# Side-chain swaps in a nanobody against a cupin domain

The binder, a nanobody, covers a patch of strands and adjoining loops on a cupin type-2 domain-containing protein, a surface that mixes charged and hydrophobic side chains. Nothing here is measured in a laboratory: all structures and outcomes are computed.

Target sequence: MKGFVTDIEKQTLENDNFRKVLYTSEHNQLVLMSLLPKEEIGLETHADNDQFFRFEKGEGKCLIDGNECELKDGVAVIVPAGAEHNIINTSETEPLKLYTLYSPPHHKDGLVRKTKEEAEADSPEFDGETTE

Starting binder: QVQLQESGGGLVQAGGSLRLSCAVSGSISNIFSTGWYRQAPGKQREFVASILSSGITIYRDSVKGRFTISRDNAKNTVYLQMNSLKPEDTAVYYCNANLRRGSGYYQTLQYWGQGTQVTVSS

This is the structural model for those sequences.
């Protein structure tokens, strides 16, 4: 296996997709996200995954089981499995650019969704097929 | 350092309206957001609505279009206008203030009101 080596800051800043899976291994999945102004991921709970977030551009608000966090460049967030959470872009003009790791994988390998509407309409889950 | 005083809860018929108020006092210059959470019996406390210091408002999807959060800066009071109330809106509503803690501390310091009961009968 070759693994995956990238300039993650550059990839994150250049990504305009709502969701783009970059690499899926047995225990980790690296995903880029970009939220339009005032867009949010939506309240959700992942019973079987921890989720790490790193924010590279923008401003926002994070909710974790009723706890609030301010999001800015360089902030990292870990949402443990079972915690209800949301990520909200609080800017009226700028995108919120982030990458996230699911542990273990959550989405089908290679998934790309340009918009939140597309992602809500059809987002196949991880089926055990890794990138390598 | 922040005190929150809630009012406006009560009993209302389905389809009715209530207006909740939250007076905020104390060291308010560091407020990131002020808003409302609610807790029904046997359920987790859940986010309802928030207004940021910038004026941006955020709503839980299930209340969008029915609830409106607003702020009177002269009175340091945040309001939740609740219209088209449903029995599922029955809960204790808590006013909440989230303050910035300073550089390197991105999780806010939270202050809570005592809660006000909203009961929506069918």

Numbering is sequential along each chain rather than by an antibody scheme. At the start, CDR1 meets target K61, E68 and E70, CDR2 reaches K61, I88, T90 and E92, and CDR3 runs from G66 to V75. The framework also takes part, packing on target L43, L63 and G66. Every swap is made in the incumbent, the best design so far.

Trial 1. With S33->G in CDR1, the binder is predicted to bind less strongly. The serine hydroxyl hydrogen-bonds to target E68, whereas glycine has no side chain and keeps no steady contact. Losing this polar partner for the glutamate probably accounts for the drop, and S33 stays.

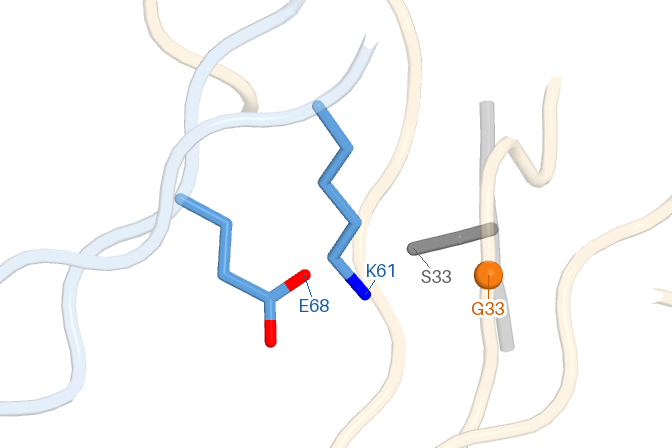
S33->G with target K61 and E68, showing the old side chain in gray, the new in orange and target residues in blue. The close-ups each come from a single predicted structure, whose polar contacts are dashed; the text follows the consensus of the predictions, so the two can differ.

Trial 2. L52->H + Y106->L ranks below the incumbent in predicted binding. In CDR2, histidine packs on target T90 as leucine does. In CDR3, Y106 packs on target K72 and V75 and forms a backbone hydrogen bond with E70, but leucine retains only V75. Binder T108 also loses its backbone pairing with target E68. A loosened CDR3 is a plausible cause, although the swaps are not separated. Neither is kept.

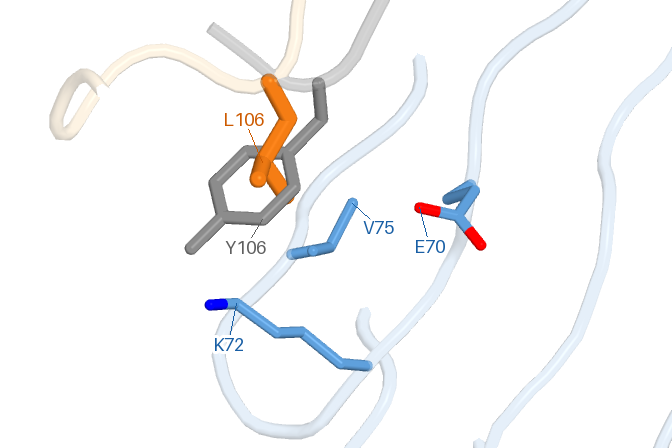
Y106->L with target E70, K72 and V75.

Trial 3. L52->H + G102->S probably brings a gain in predicted affinity. H52 again packs on target T90, and CDR3 position 102 has no steady contact before or after. Binder F32 gains packing on target C69, and binder I56 on K38 and T90, while binder Y37 loses its hydrogen bond to E68. The added packing may help, but neither swap can be credited alone. Both enter the incumbent.

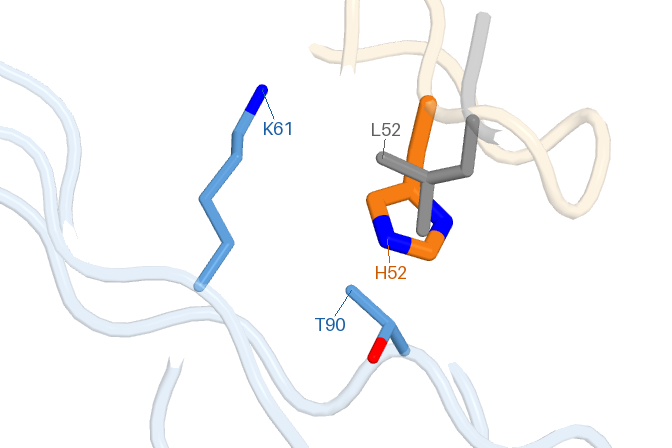
L52->H with target K61 and T90.

Trial 4. N98->F in CDR3 is expected to make a much poorer binder. Asparagine hydrogen-bonds to target E68 and packs against it, while phenylalanine only packs, on N67 and E68. Binder Q110 also loses its bond to the target G66 backbone, and new hydrogen bonds elsewhere do not compensate. A nonpolar ring appears ill suited to a position beside a carboxylate, and N98 stays.

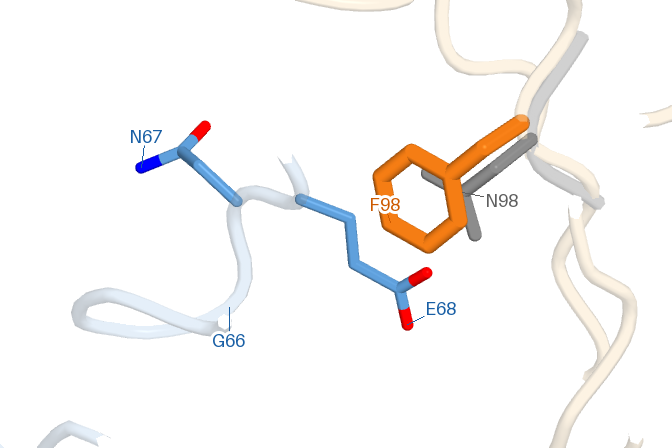
N98->F with target G66, N67 and E68.

Trial 5. H52->Y greatly weakens the modelled interaction. Histidine packs on target T90, but with tyrosine the binder cannot be placed reliably. Since leucine and histidine both fit here, the longer ring may exceed the available space. H52 is retained.

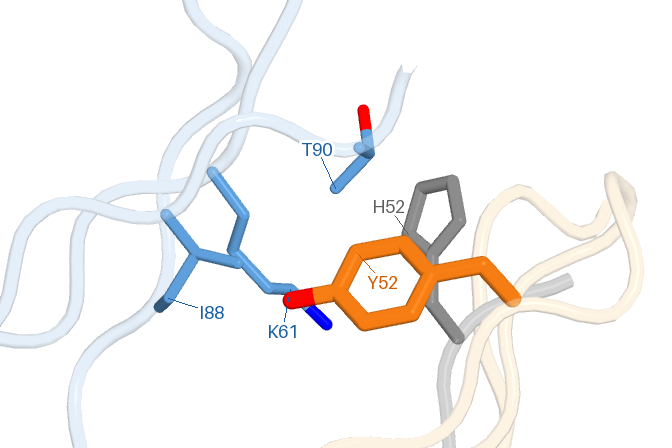
H52->Y with target K61, I88 and T90.

Trial 6. Given S54->Q + Q110->T, the binder is predicted to bind far less strongly. In the incumbent, S54 of CDR2 only grazes target T90 and E92, and Q110 of CDR3 hydrogen-bonds to the G66 backbone. The variant has no dependable binding geometry, so its contacts cannot assign the loss to either swap. Both are discarded.

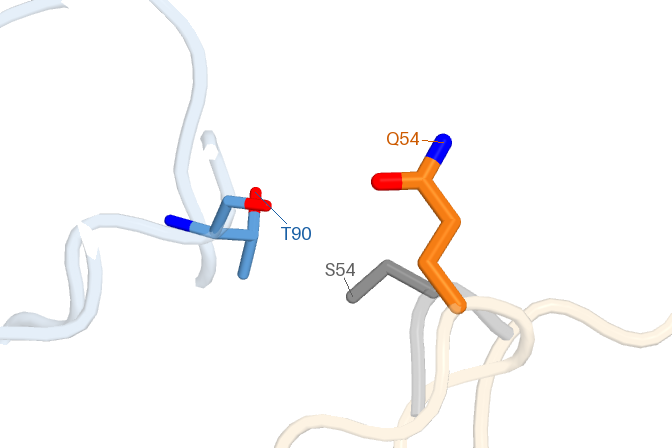
S54->Q with target T90, the variant laid onto the earlier design's pose.

Trial 7. Q110->T alone falls far below the incumbent in predicted binding. Threonine is shorter than glutamine and, in this pose, apparently cannot reach the target G66 backbone or any other steady partner. Binder Y106 also loses its packing and backbone bond with target E70. This swap could therefore suffice to explain the previous loss, and it is not kept here.

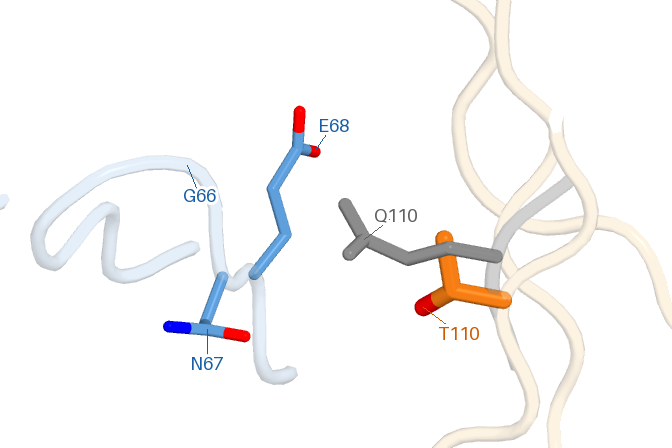
Q110->T with target G66, N67 and E68.

Trial 8. I58->W + Q107->S probably causes a large loss in predicted affinity. In the incumbent, I58 of CDR2 packs on target E40 and I88, and Q107 of CDR3 on C69. The variant's placement is uncertain. Tryptophan may fit poorly where a compact, branched side chain sits, or serine may be too short to cover C69. Neither is adopted.

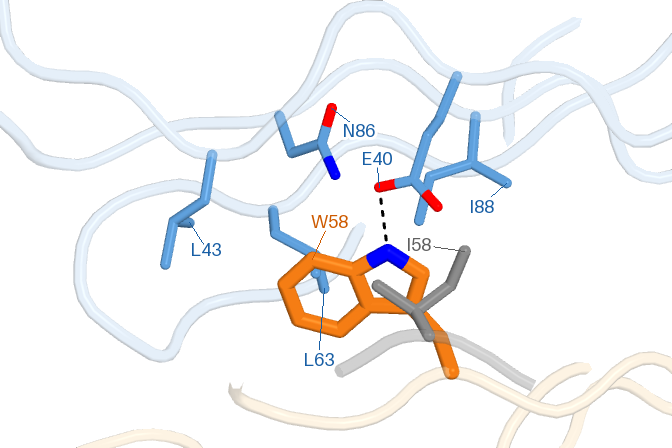
I58->W with target E40, L43, L63, N86 and I88.

Trial 9. N96->G + T108->I, both in CDR3, is expected to give a much poorer binder. N96 only brushes target E68, but T108 packs on it and bonds to its backbone through both main chain and side chain. No reliable complex emerges for the variant. Isoleucine lacks the hydroxyl and glycine may loosen the loop, so either could be responsible. The incumbent stands.

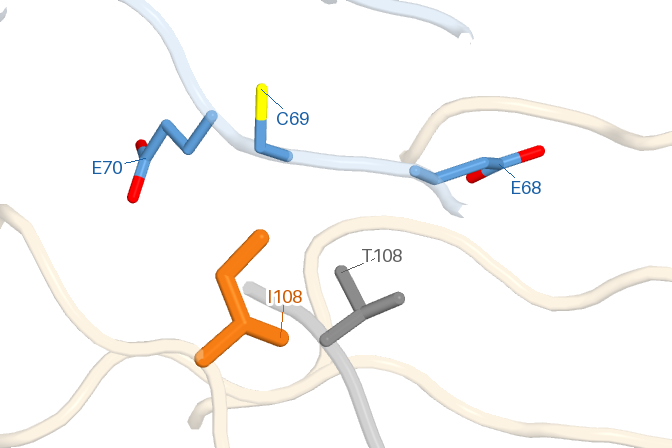
T108->I with target E68, C69 and E70.

Trial 10. Y106->D weakens the modelled interaction. Tyrosine packs on target E70 and V75 and pairs with the E70 backbone, whereas aspartate holds no steady contact. As in trial 2, binder T108 loses its backbone pairing with target E68. Both results suggest that the aromatic ring helps seat CDR3 along this strand, and a negative charge near E70 may be a further liability. Y106 stays.

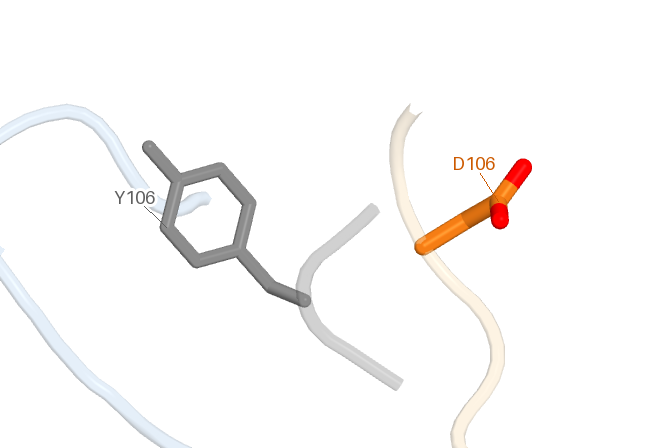
Y106->D, the old binder laid onto the new pose, with no target residue close enough to be drawn.

Trial 11. With S54->D, the binder is predicted to bind more strongly. A serine at the margin of target T90 and E92 becomes an aspartate that forms a salt bridge with K61, and the pose shifts. Binder F32 and S33 now pack on target E68, and binder Y37 regains its hydrogen bond there. Binder S33 and S50 give up hydrogen bonds to target E68 and K61, respectively, and H52 leaves T90. The new charge pair probably outweighs these losses, and D54 is carried forward.

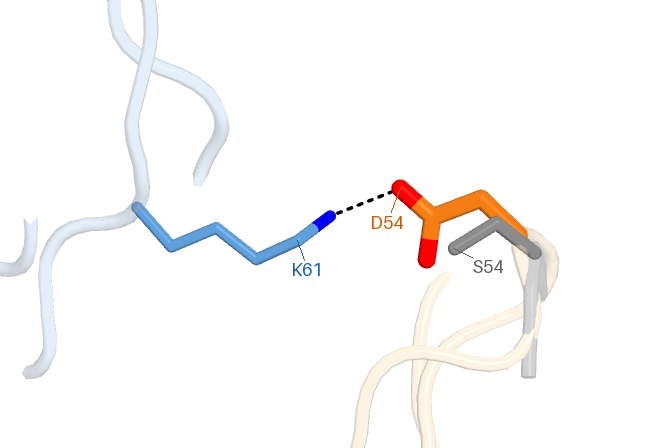
S54->D with target K61, the old binder laid onto the new pose.

Trial 12. S33->H ranks far below the incumbent in predicted binding. Serine now packs on target E68, and with histidine no trustworthy pose is found. The ring may crowd the glutamate. Together with the glycine result, this suggests a need for a small polar side chain, and S33 is retained.

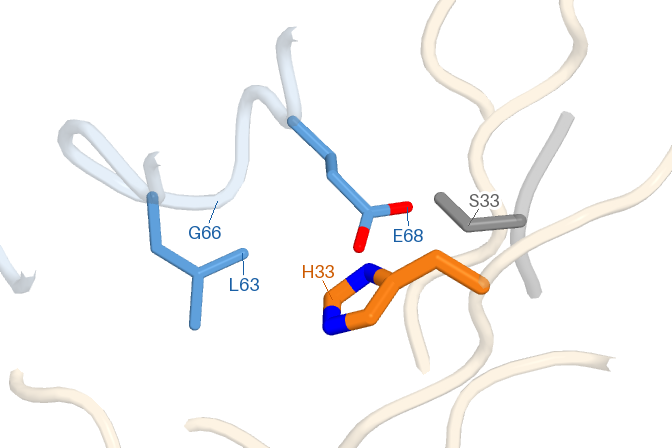
S33->H with target L63, G66 and E68.

Trial 13. F32->I + I56->G probably brings a large loss in predicted affinity. In the incumbent, F32 of CDR1 lies across target E68, C69 and E70, and I56 of CDR2 packs on K61 and T90. The variant has no well-defined position on the target. Both swaps reduce packing surface, which may explain the result, but their shares are unknown. Neither is kept.

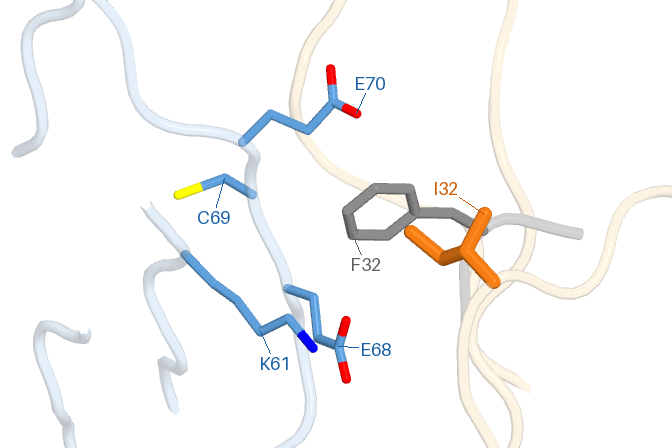
F32->I with target K61, E68, C69 and E70.

Trial 14. F32->Y + Q110->T is expected to make a better binder. Tyrosine preserves the packing on target E68, C69 and E70 and adds hydrogen bonds to K61 and the E70 backbone. In the shifted pose, Q110 packs on target G66 and N67 and hydrogen-bonds to N67; threonine keeps just that bond, which may explain why it is tolerated here, unlike in trial 7. The tyrosine hydroxyl is an attractive explanation for the gain, but it is not tested alone. Both swaps join the incumbent.

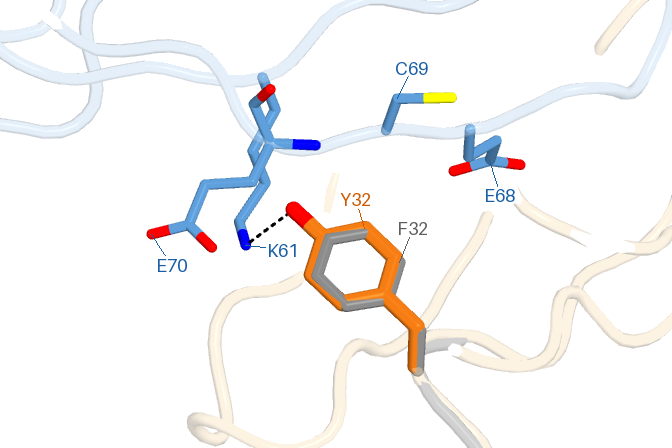
F32->Y with target K61, E68, C69 and E70.

Trial 15. I58->M greatly weakens the modelled interaction. Isoleucine packs on target L63 and I88, whereas methionine keeps only I88. Binder Y32 and H52 also lose hydrogen bonds, to the target E70 backbone and K61 respectively. Considered with the tryptophan variant, this suggests that the patch needs isoleucine's compact, branched shape as well as its hydrophobicity. I58 stays.

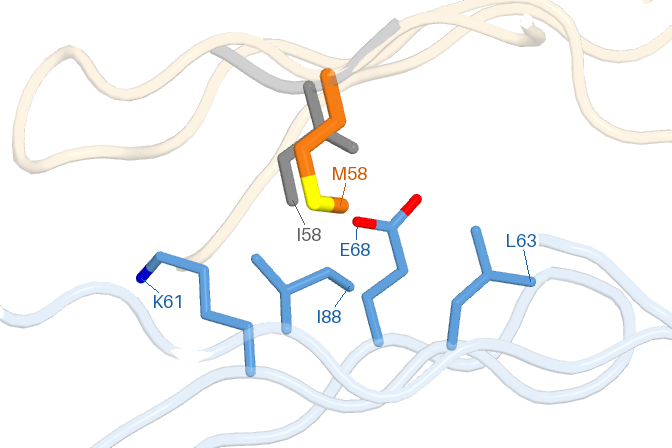
I58->M with target K61, L63, E68 and I88.

Trial 16. Given Y32->R + S50->Y, the binder is predicted to bind far less strongly. Arginine loses the tyrosine's packing and hydrogen bonds and puts a positive charge near target K61. In CDR2, Y50 keeps the serine's hydrogen bond to target E68 and adds packing on L63 and E68, but binder Y37 and F47 lose their contacts with E68 and L63, respectively. Repulsion and crowding may both contribute, and neither swap is adopted.

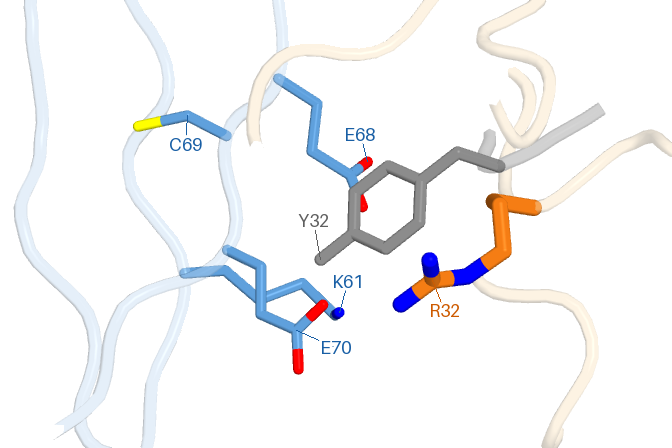
Y32->R with target K61, E68, C69 and E70.

Trial 17. S50->D falls far below the incumbent in predicted binding. Serine hydrogen-bonds to target E68, and with aspartate the binder finds no convincing placement. Two adjacent carboxylates would probably repel. In light of the tyrosine variant too, a small neutral side chain seems preferable, and S50 is retained.

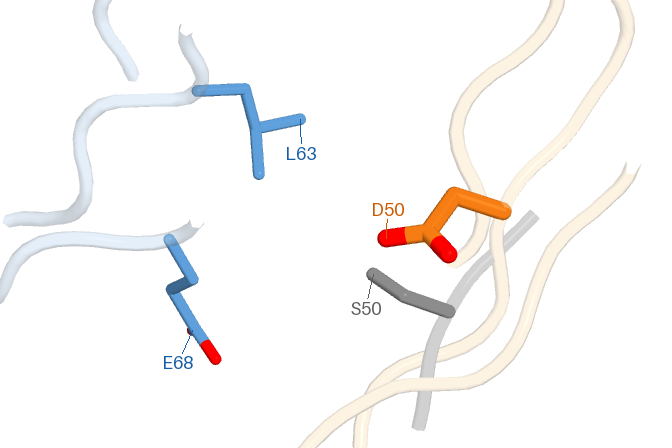
S50->D with target L63 and E68.

The best design overall is that of trial 14, carrying F32->Y + L52->H + S54->D + G102->S + Q110->T. Its interface is confidently modelled, and its predicted binding is far better than that of the starting design.

Final binder: QVQLQESGGGLVQAGGSLRLSCAVSGSISNIYSTGWYRQAPGKQREFVASIHSDGITIYRDSVKGRFTISRDNAKNTVYLQMNSLKPEDTAVYYCNANLRRSSGYYQTLTYWGQGTQVTVSS

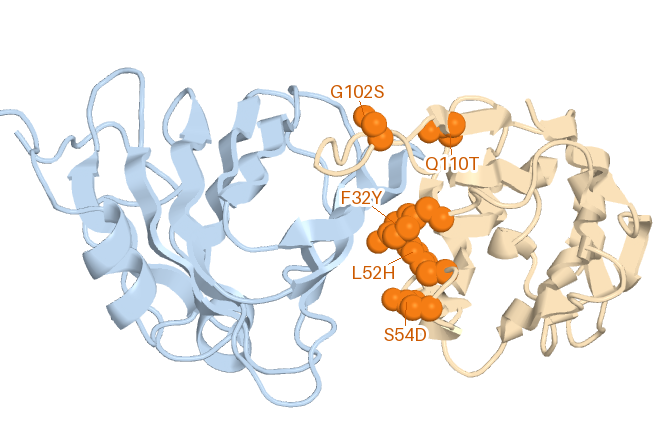
The whole final complex, with the target in pale blue, the binder in pale orange and side chains that differ from the start as orange spheres.

The predictions favor a binder organized around target E68 and K61. E68 is best met by neutral hydrogen-bonding groups from binder Y37, S50, H52 and N98, with a small S33 packed alongside. K61 takes a salt bridge from binder D54 and hydrogen bonds from Y32 and H52. Acid placement thus matters: aspartate is favored at binder position 54 but not at 50 or 106.

Along the target stretch from G66 to V75, the favored arrangement has aromatic rings at binder positions 32 and 106, a hydroxyl at 108 for the E68 backbone, and R100 paired with E70. Position 110 needs a polar side chain whose reach matches the pose. Target L63 and I88 prefer a branched isoleucine at binder position 58. The models argue against large rings at binder positions 33, 52 and 98, against methionine at 58 and, less certainly, against a positive charge beside target K61.